# Side-chain swaps in a minibinder against a DUF1617 protein

The target is a DUF1617 domain-containing protein from Actinomycetes.

Target sequence: MKIWIANKHLTGLTELLAAMSLKPGPSRARTKLLDLVRQATKRFSDDEYELVTQYASLNENGKPRIDAGGTFSLACPEKAPEFFSARQSLFDSLAEVSGPTYQNHLQEVKSLIETYQGELAGQQAEAFCALSEAVEQAISKGETS

Starting minibinder: NNSINKNGKFSFSKKLAKLLLLLLFVDIDEDDPDFRRLKARGKREFKKAKTYEEQMEVVKKYEEKLKKLKEKKEQQ

Folding the sequences together gives this model.
Amino acid sequence: MKIWIANKHLTGLTELLAAMSLKPGPSRARTKLLDLVRQATKRFSDDEYELVTQYASLNENGKPRIDAGGTFSLACPEKAPEFFSARQSLFDSLAEVSGPTYQNHLQEVKSLIETYQGELAGQQAEAFCALSEAVEQAISKGETS
Amino acid sequence: NNSINKNGKFSFSKKLAKLLLLLLFVDIDEDDPDFRRLKARGKREFKKAKTYEEQMEVVKKYEEKLKKLKEKKEQQ
């Protein structure tokens, strides 16, 4: 399977998929998709950490001072517009959500999307839309896994 | 999308470390007490972490512990 989803949607997508109550077949499709989303989320987290390292106040070891709540300060506050621009570009960039799963996994995810009856709002609604578009694009390009 | 909090500090995507921990346990046997205890310990250690690096070390630690537990269960 290979689909492309903007980094900014990975959190909402994870929360949406994890919260779905599904019969065993669709539940397998959702769970195998979540494993691929986890891998993309790790790459996104590493990329954001590296970006923050370039702009944040650093400790003695050259690592950014980020607390458990995810809070940090810029080393040069006047560079805040530059930092926000770079972060927005990262968040808007497409993440590759891909890997070997099983035959017809993409079609099972499409069926899951088409039959979903839960209410959607906020970040989860945006993530659902992004997932639906990514699956349609993958099918139109002849992706089979 | 606005990363500035009340104190003029910036916010890293703080949910990602927690999501990575929770995603480790998506595909486990929830009825198996060994898996349930491992998940509970991971969540507890994650809460005690004081920095992002400590949170990510907990994620790495429990990823390895989960891998070993799955291998052990497959050999039974």

The structures and binding effects described here may be plausible, but all were computed and none measured.

## L20M and E63W

The candidate with L20M and E63W showed a predicted loss in affinity, so the starting sequence remained the working design. Binder Leu20 had packed against target Thr41 and Lys42, while binder Glu63 formed a salt bridge with target Arg38. Tryptophan cannot supply that charge, though with no reliable model of the new complex, the cause was uncertain.

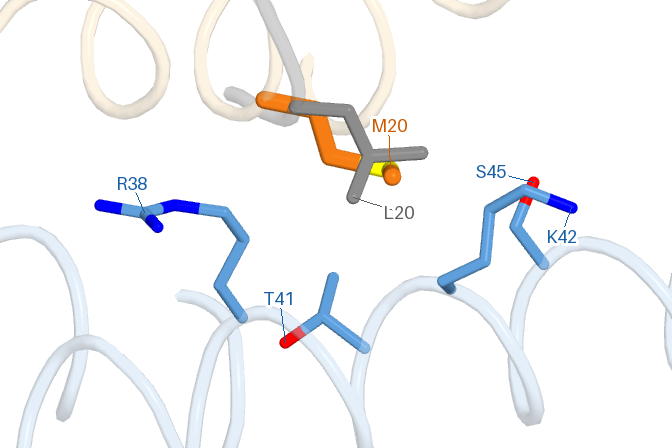
L20M near target Arg38, Thr41, Lys42 and Ser45, with the old side chain gray, the new one orange and target residues blue. Only one of the repeated predictions is pictured each time, with dashes for its possible hydrogen bonds; the text counts only contacts that most of the models share.

## L20N and E63G

Next to the working design, the L20N and E63G candidate was predicted to bind worse. It could not be placed confidently on the target. Asparagine made a hydrophobic contact position polar, while glycine removed the partner for target Arg38 and may have loosened the binder's third helix.

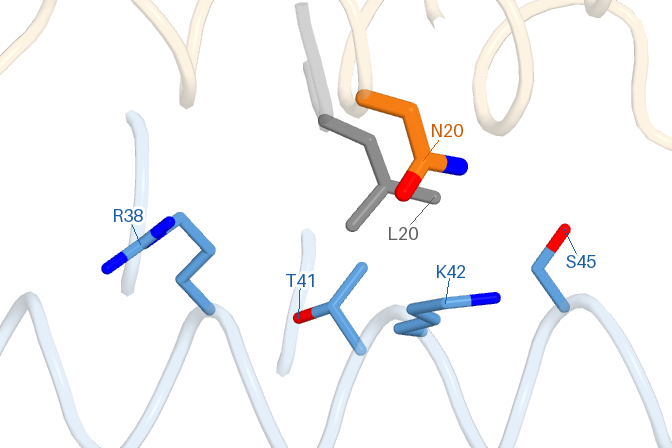
L20N beside target Arg38, Thr41, Lys42 and Ser45.

## L23F and Y52H

Predicted affinity after L23F and Y52H stood below that of the working design. Binder Leu23 had nestled among target Thr14, Leu34 and Arg38. Binder Tyr52 had packed on target Tyr49 and Ile66 and hydrogen-bonded to Ser45. Either ring might have fitted poorly, but no dependable pose emerged.

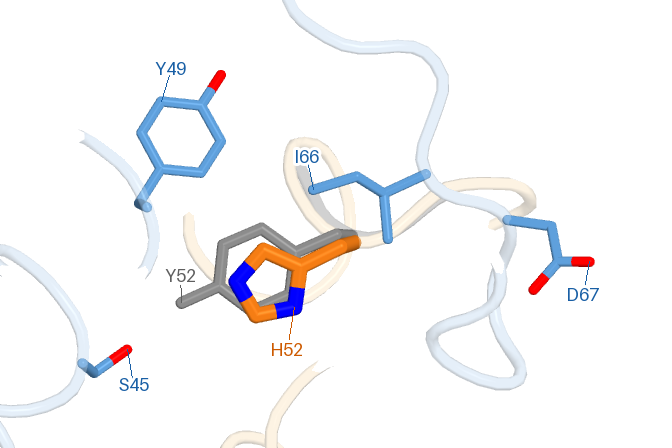
Y52H with target Ser45, Tyr49, Ile66 and Asp67.

## L19H and L23Q

Swapping in L19H and L23Q brought a computed drop in affinity. Both leucines belonged to the binder's first helix, with Leu19 resting on target Thr11. The new arrangement was unresolved, but polar replacements plausibly weakened the helix's hydrophobic face.

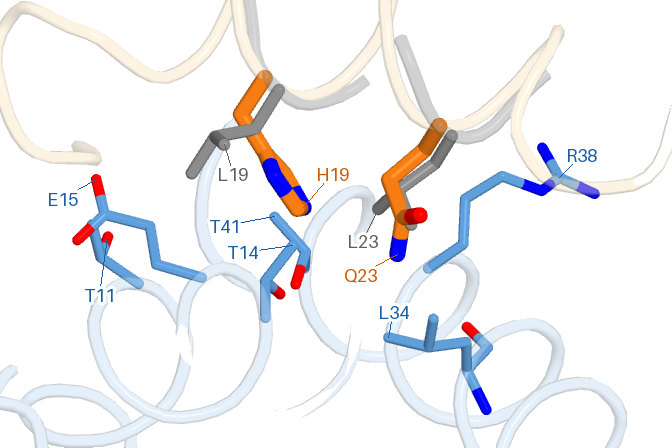
L23Q and L19H laid onto the earlier design's pose, near target Thr11, Thr14, Leu34 and Arg38.

## K14R, L16Q and E53M

The K14R, L16Q and E53M candidate was expected to bind less well than the working design, and its position on the target was uncertain. Binder Lys14 had touched target Gly69, Leu16 had packed on target Phe44 and Ser45, and Glu53 had hydrogen-bonded to target Tyr49. Arginine kept the charge, but the other swaps gave up a hydrophobic side chain and a good hydrogen-bond acceptor.

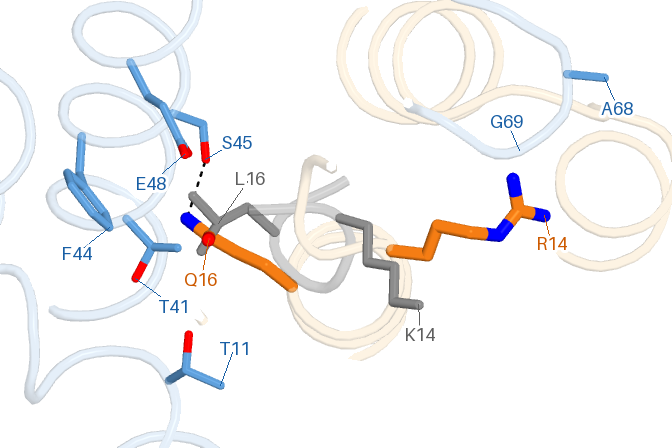
L16Q and K14R near target Phe44, Ser45, Glu48 and Gly69.

## S13I and Y52M

With S13I and Y52M, modelled affinity fell below the working design's. Binder Ser13, just before the first helix, had hydrogen-bonded to target Glu48 through both backbone and side chain. Isoleucine lacks that hydroxyl, and methionine lacks the ring that lay against target Tyr49. No trustworthy structure showed which mattered.

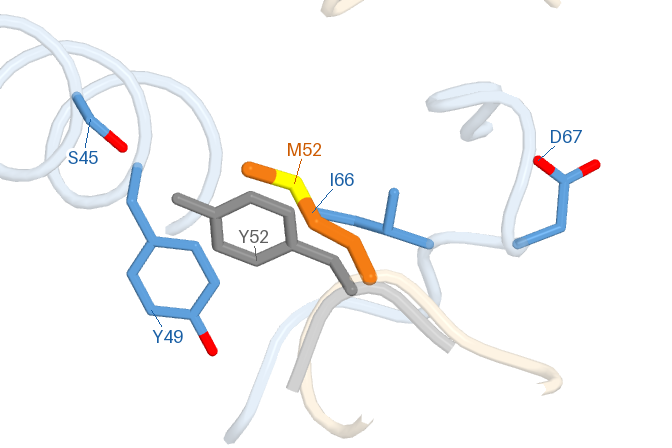
Y52M among target Ser45, Tyr49, Ile66 and Asp67.

## S11D, F12Y and L20A

Combining S11D, F12Y and L20A lowered predicted affinity and left the binding mode unclear. Binder Ser11 had made a backbone hydrogen bond to target Arg87, while Phe12 occupied a pocket lined by target Glu48, Tyr49, Val52, Ile66, Gly70 and Phe72. Tyrosine's hydroxyl may have been hard to bury there, and alanine offered target Thr41 less surface than leucine had.

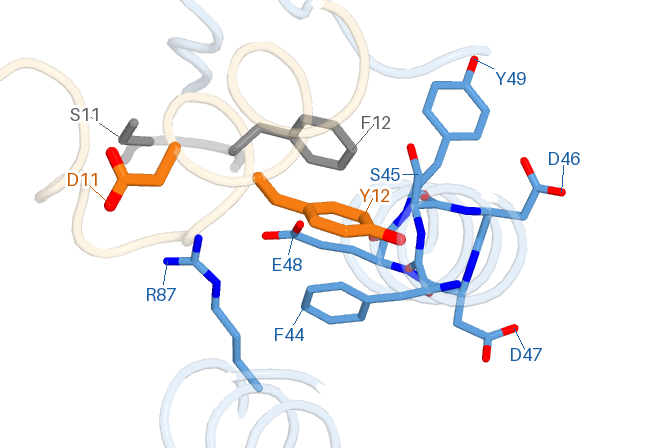
F12Y and S11D laid onto the earlier design's pose, near target Glu48, Tyr49 and Arg87.

## F12H and T51Y

The F12H and T51Y candidate was predicted to bind far worse than the working design. Histidine brought polar atoms to the largely hydrophobic pocket. Tyrosine added bulk to a binder loop where Thr51 had only grazed target Ile66, Asp67 and Ala68. Without a credible pose, both remained suspects.

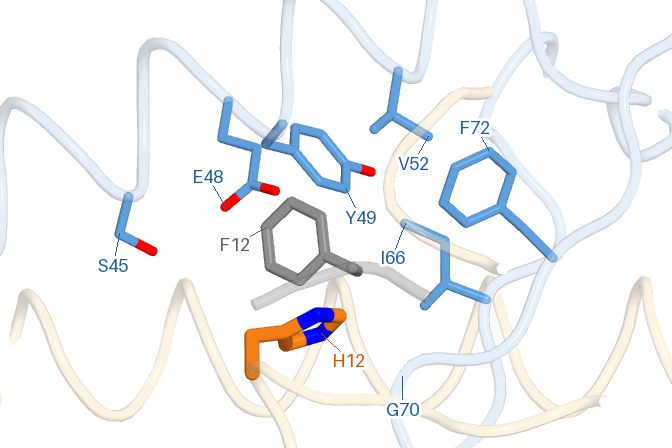
F12H laid onto the earlier design's pose, among target Glu48, Val52, Ile66 and Phe72.

## K14A and T51D

Computed affinity after K14A and T51D stood about level with that of the working design, and neither swap was kept. Binder Ala14 lost lysine's contact with target Gly69, while Asp51 settled against target Asp67. Binder Lys15 also lost its packing on target Thr11 and its salt bridge to Glu15. These contacts may have been minor, or the changes may have cancelled out.

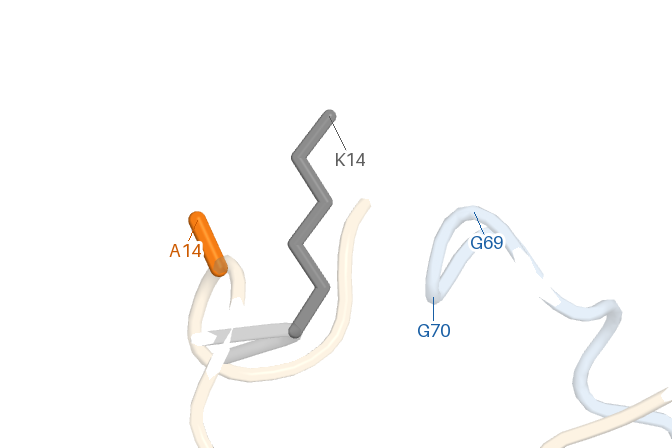
K14A beside target Gly69 and Gly70.

## L16I and E53K

The pairing of L16I and E53K gave a predicted loss in affinity, with no well-defined complex. Isoleucine branches closer to the backbone than leucine, which could have disturbed packing on target Phe44. Lysine reversed the charge of a binder position that had touched target Lys63, inviting repulsion.

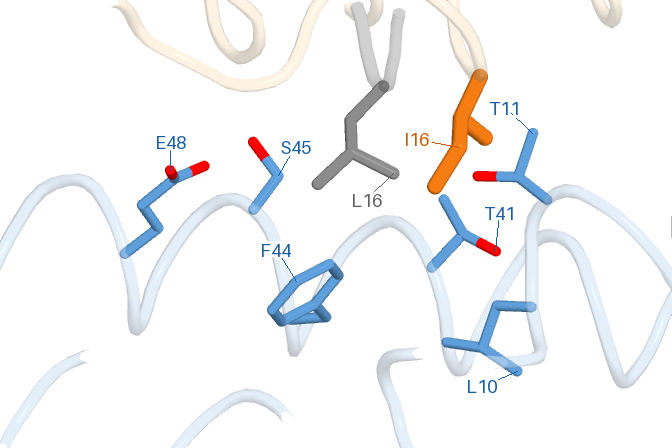
L16I near target Thr41, Phe44, Ser45 and Glu48.

## F12I and T51F

Against the working design, the F12I and T51F candidate bound far worse in the modelling. Isoleucine kept binder position 12 hydrophobic, while phenylalanine put a large ring next to the target's Ile66–Ala68 loop. Both poorly scoring swaps at 51 had added a ring, hinting at crowding, but each came with a swap at 12 and neither gave a reliable structure.

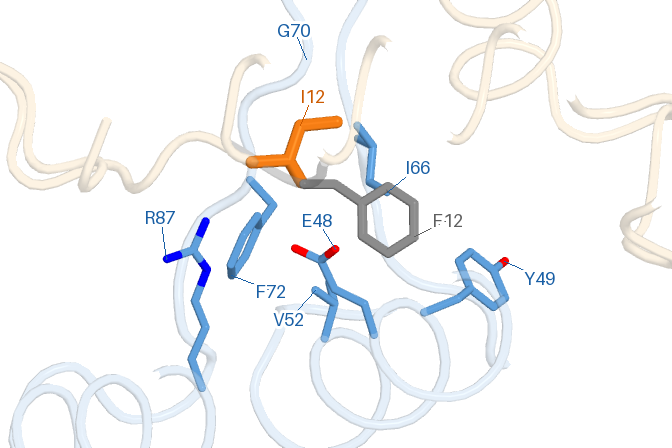
F12I among target Glu48, Tyr49, Val52, Ile66 and Phe72.

## F10L and F12I

Predicted affinity after F10L and F12I stood far above that of the working design, and this candidate took its place. Binder Leu10 kept the backbone hydrogen bond to target Phe72 and the packing on Phe72, Leu74 and Phe84, and also reached Phe83. Binder Ile12 gave up target Tyr49 and Phe72 but held Glu48, Val52, Ile66 and Gly70. Elsewhere, binder Met56 met target Lys42.

Smaller aliphatic side chains may have let the binder's loop seat more comfortably. Since F12I appeared in both this candidate and the last, its value evidently depended on its company.

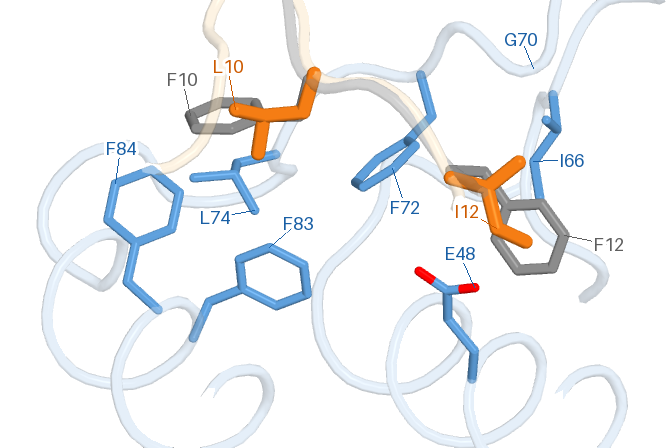
F12I and F10L with target Ile66, Phe72, Leu74, Phe83 and Phe84.

## I4V, Q55K and M56R

The I4V, Q55K and M56R candidate showed a computed gain in affinity and became the working design. Binder Val4 packed on target Phe84, where Ile4 had no longer held a steady contact. Binder Lys55 stayed against target Ala68 but lost glutamine's hydrogen bond.

Binder Arg56 traded methionine's contact with target Lys42 for a salt bridge to Asp46 and packing on Tyr49. That charge pairing was an appealing explanation, though it was never tested alone, and other contacts shifted too, including binder Ile12 reaching target Tyr49.

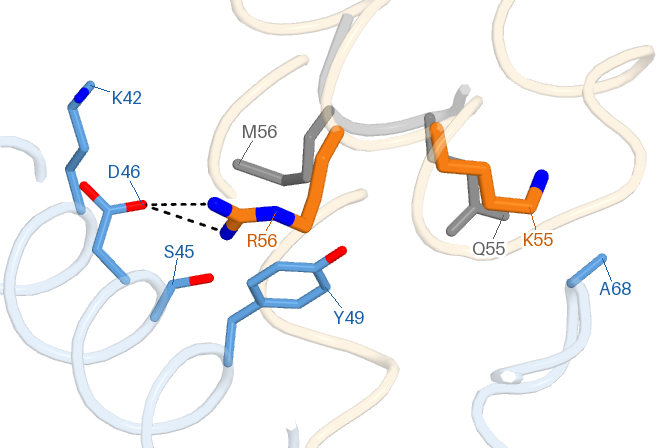
M56R and Q55K near target Lys42, Asp46, Tyr49 and Ala68.

## K50E and Y52F

With K50E and Y52F, the binder was predicted to hold the target less well, so both were dropped. Binder Phe52 kept tyrosine's packing and its backbone hydrogen bonds to target Ile66 and Asp67. Position 50 hardly touched the target before or after. A new negative charge near target Asp67 might have hurt, but the contacts offered no clear explanation.

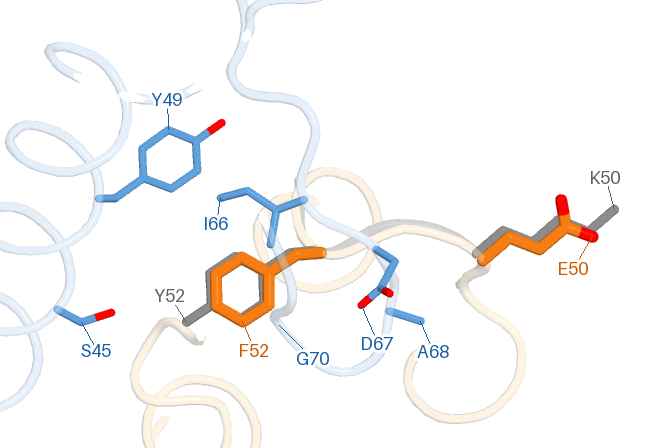
Y52F and K50E beside target Tyr49, Ile66, Asp67 and Ala68.

## S11T and I12V

Modelled affinity after S11T and I12V stood far below the working design's. Binder Thr11 packed on target Gly70 and Thr71 but lost the backbone hydrogen bond to Arg87. The shorter Val12 touched target Phe72 while losing Glu48 and Tyr49. Together, these small changes seemed to draw the binder's loop away from the helical side of the pocket.

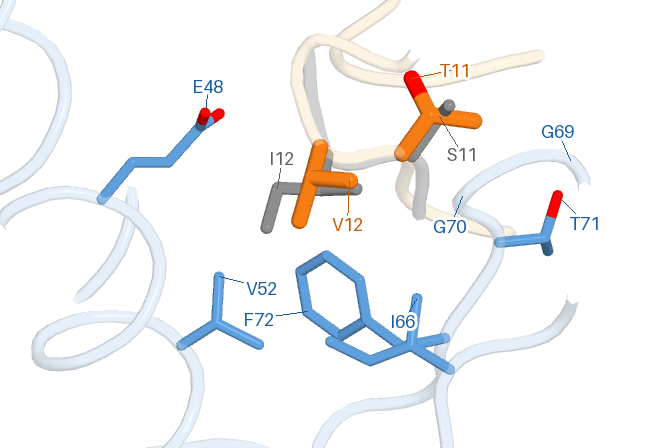
I12V and S11T with target Glu48, Val52, Gly70, Thr71 and Phe72.

## I12R and L24W

Introducing I12R and L24W caused a large predicted loss in affinity, and no convincing pose was found. Arginine asked the mostly hydrophobic pocket around target Val52 and Ile66 to accept a long, charged side chain, a likely penalty. Tryptophan added bulk where binder Leu24 had only brushed target Arg38.

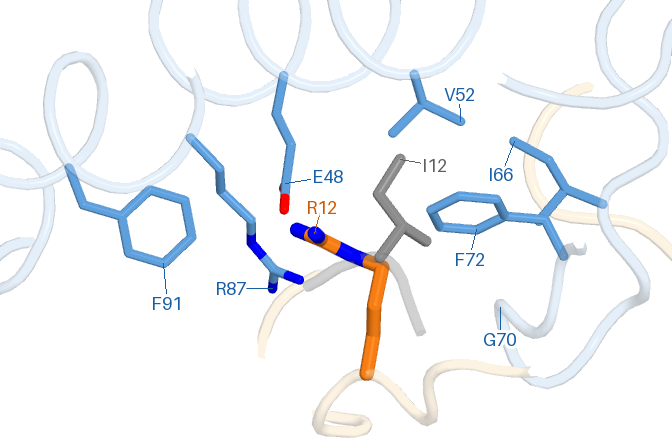
I12R laid onto the earlier design's pose, near target Glu48, Val52, Ile66 and Arg87.

## S3F and K14A

The S3F and K14A candidate was predicted to bind better than the working design and replaced it. Binder Ser3 had scarcely reached the target, whereas Phe3 packed on target Phe84, Arg87 and Gln88 and made a backbone hydrogen bond to Arg87. Binder Ala14 largely withdrew from target Gly69.

K14A had earlier been part of a roughly neutral pair, so the new ring was the likelier contributor, although neither swap was isolated.

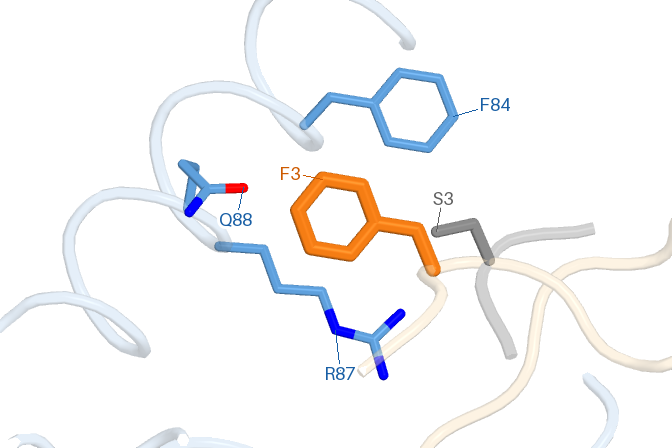
S3F with target Phe84, Arg87 and Gln88.

## L10K and E63P

Expected affinity after L10K and E63P fell below that of the working design. Binder Lys10 preserved leucine's contacts but brought a charge to the hydrophobic patch of target Phe72, Leu74 and Phe84. Proline, a poor fit within helices, removed binder Glu63's salt bridges to target Arg38 and Lys42. Binder Leu19 and Asp27 also lost their packing, suggesting a wider shift.

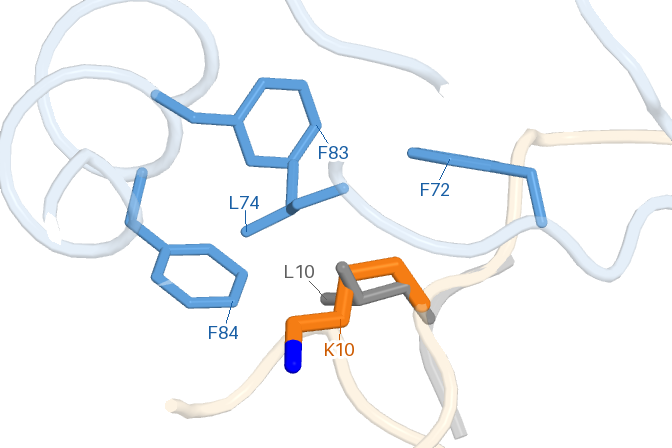
L10K among target Phe72, Leu74, Phe83 and Phe84.

## L16M and L23E

The L16M and L23E candidate showed a predicted decline in affinity and was set aside. Binder Met16 kept target Phe44 and Ser45 and added Thr11 and Thr41. Binder Glu23 still packed on target Thr14, Leu34 and Arg38, but formed no salt bridge with the arginine. Partly burying an unpaired charge may have outweighed the extra packing.

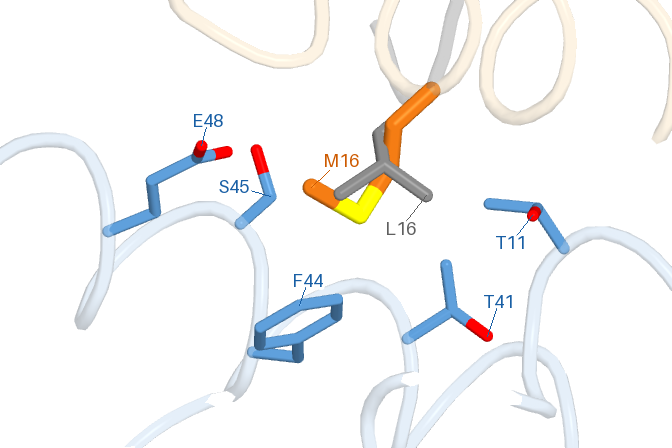
L16M near target Thr11, Thr41, Phe44 and Ser45.

## What the target asks of a binder

The best design overall carried S3F, I4V, F10L, F12I, K14A, Q55K and M56R. It was predicted to bind far better than the start, with a confidently modelled interface.

Final sequence: NNFVNKNGKLSISAKLAKLLLLLLFVDIDEDDPDFRRLKARGKREFKKAKTYEEKREVVKKYEEKLKKLKEKKEQQ

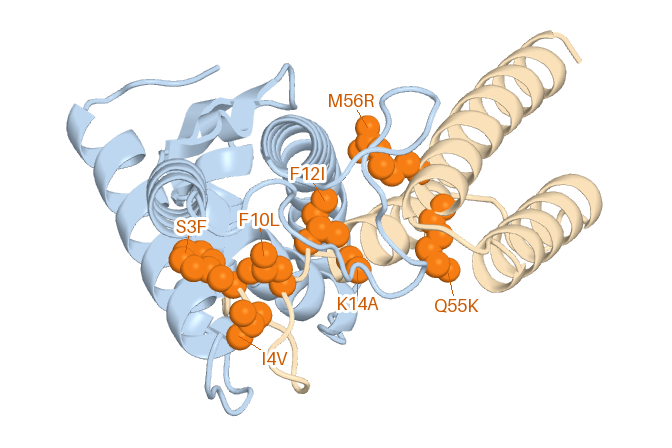
The final complex, with the target pale blue, the binder pale orange and side chains that differ from the start as orange spheres.

Because swaps always came in groups, these preferences are inferences. In the binder's opening loop, the predictions favored leucine at 10 together with isoleucine at 12, filling hydrophobic sites while the backbone hydrogen-bonded to target Phe72 and Gly70. They also favored an aromatic ring at 3 against target Phe84, and keeping serines at 11 and 13 for hydrogen bonds to target Arg87 and Glu48.

Along the first helix, the predictions favored retaining leucines at 16, 19, 20 and 23, while 14 needed no long side chain. On the third helix, they favored Tyr52 against target Tyr49 and Ile66, Glu53 hydrogen-bonded to Tyr49, and complementary charges: Arg56 for target Asp46, and Glu63 for target Arg38 and Lys42.

The predictions argued against polar or charged side chains at 10, 12 and the helix leucines, trimming 12 to valine alongside threonine at 11, large rings at 51, and losing the negative charge at 63.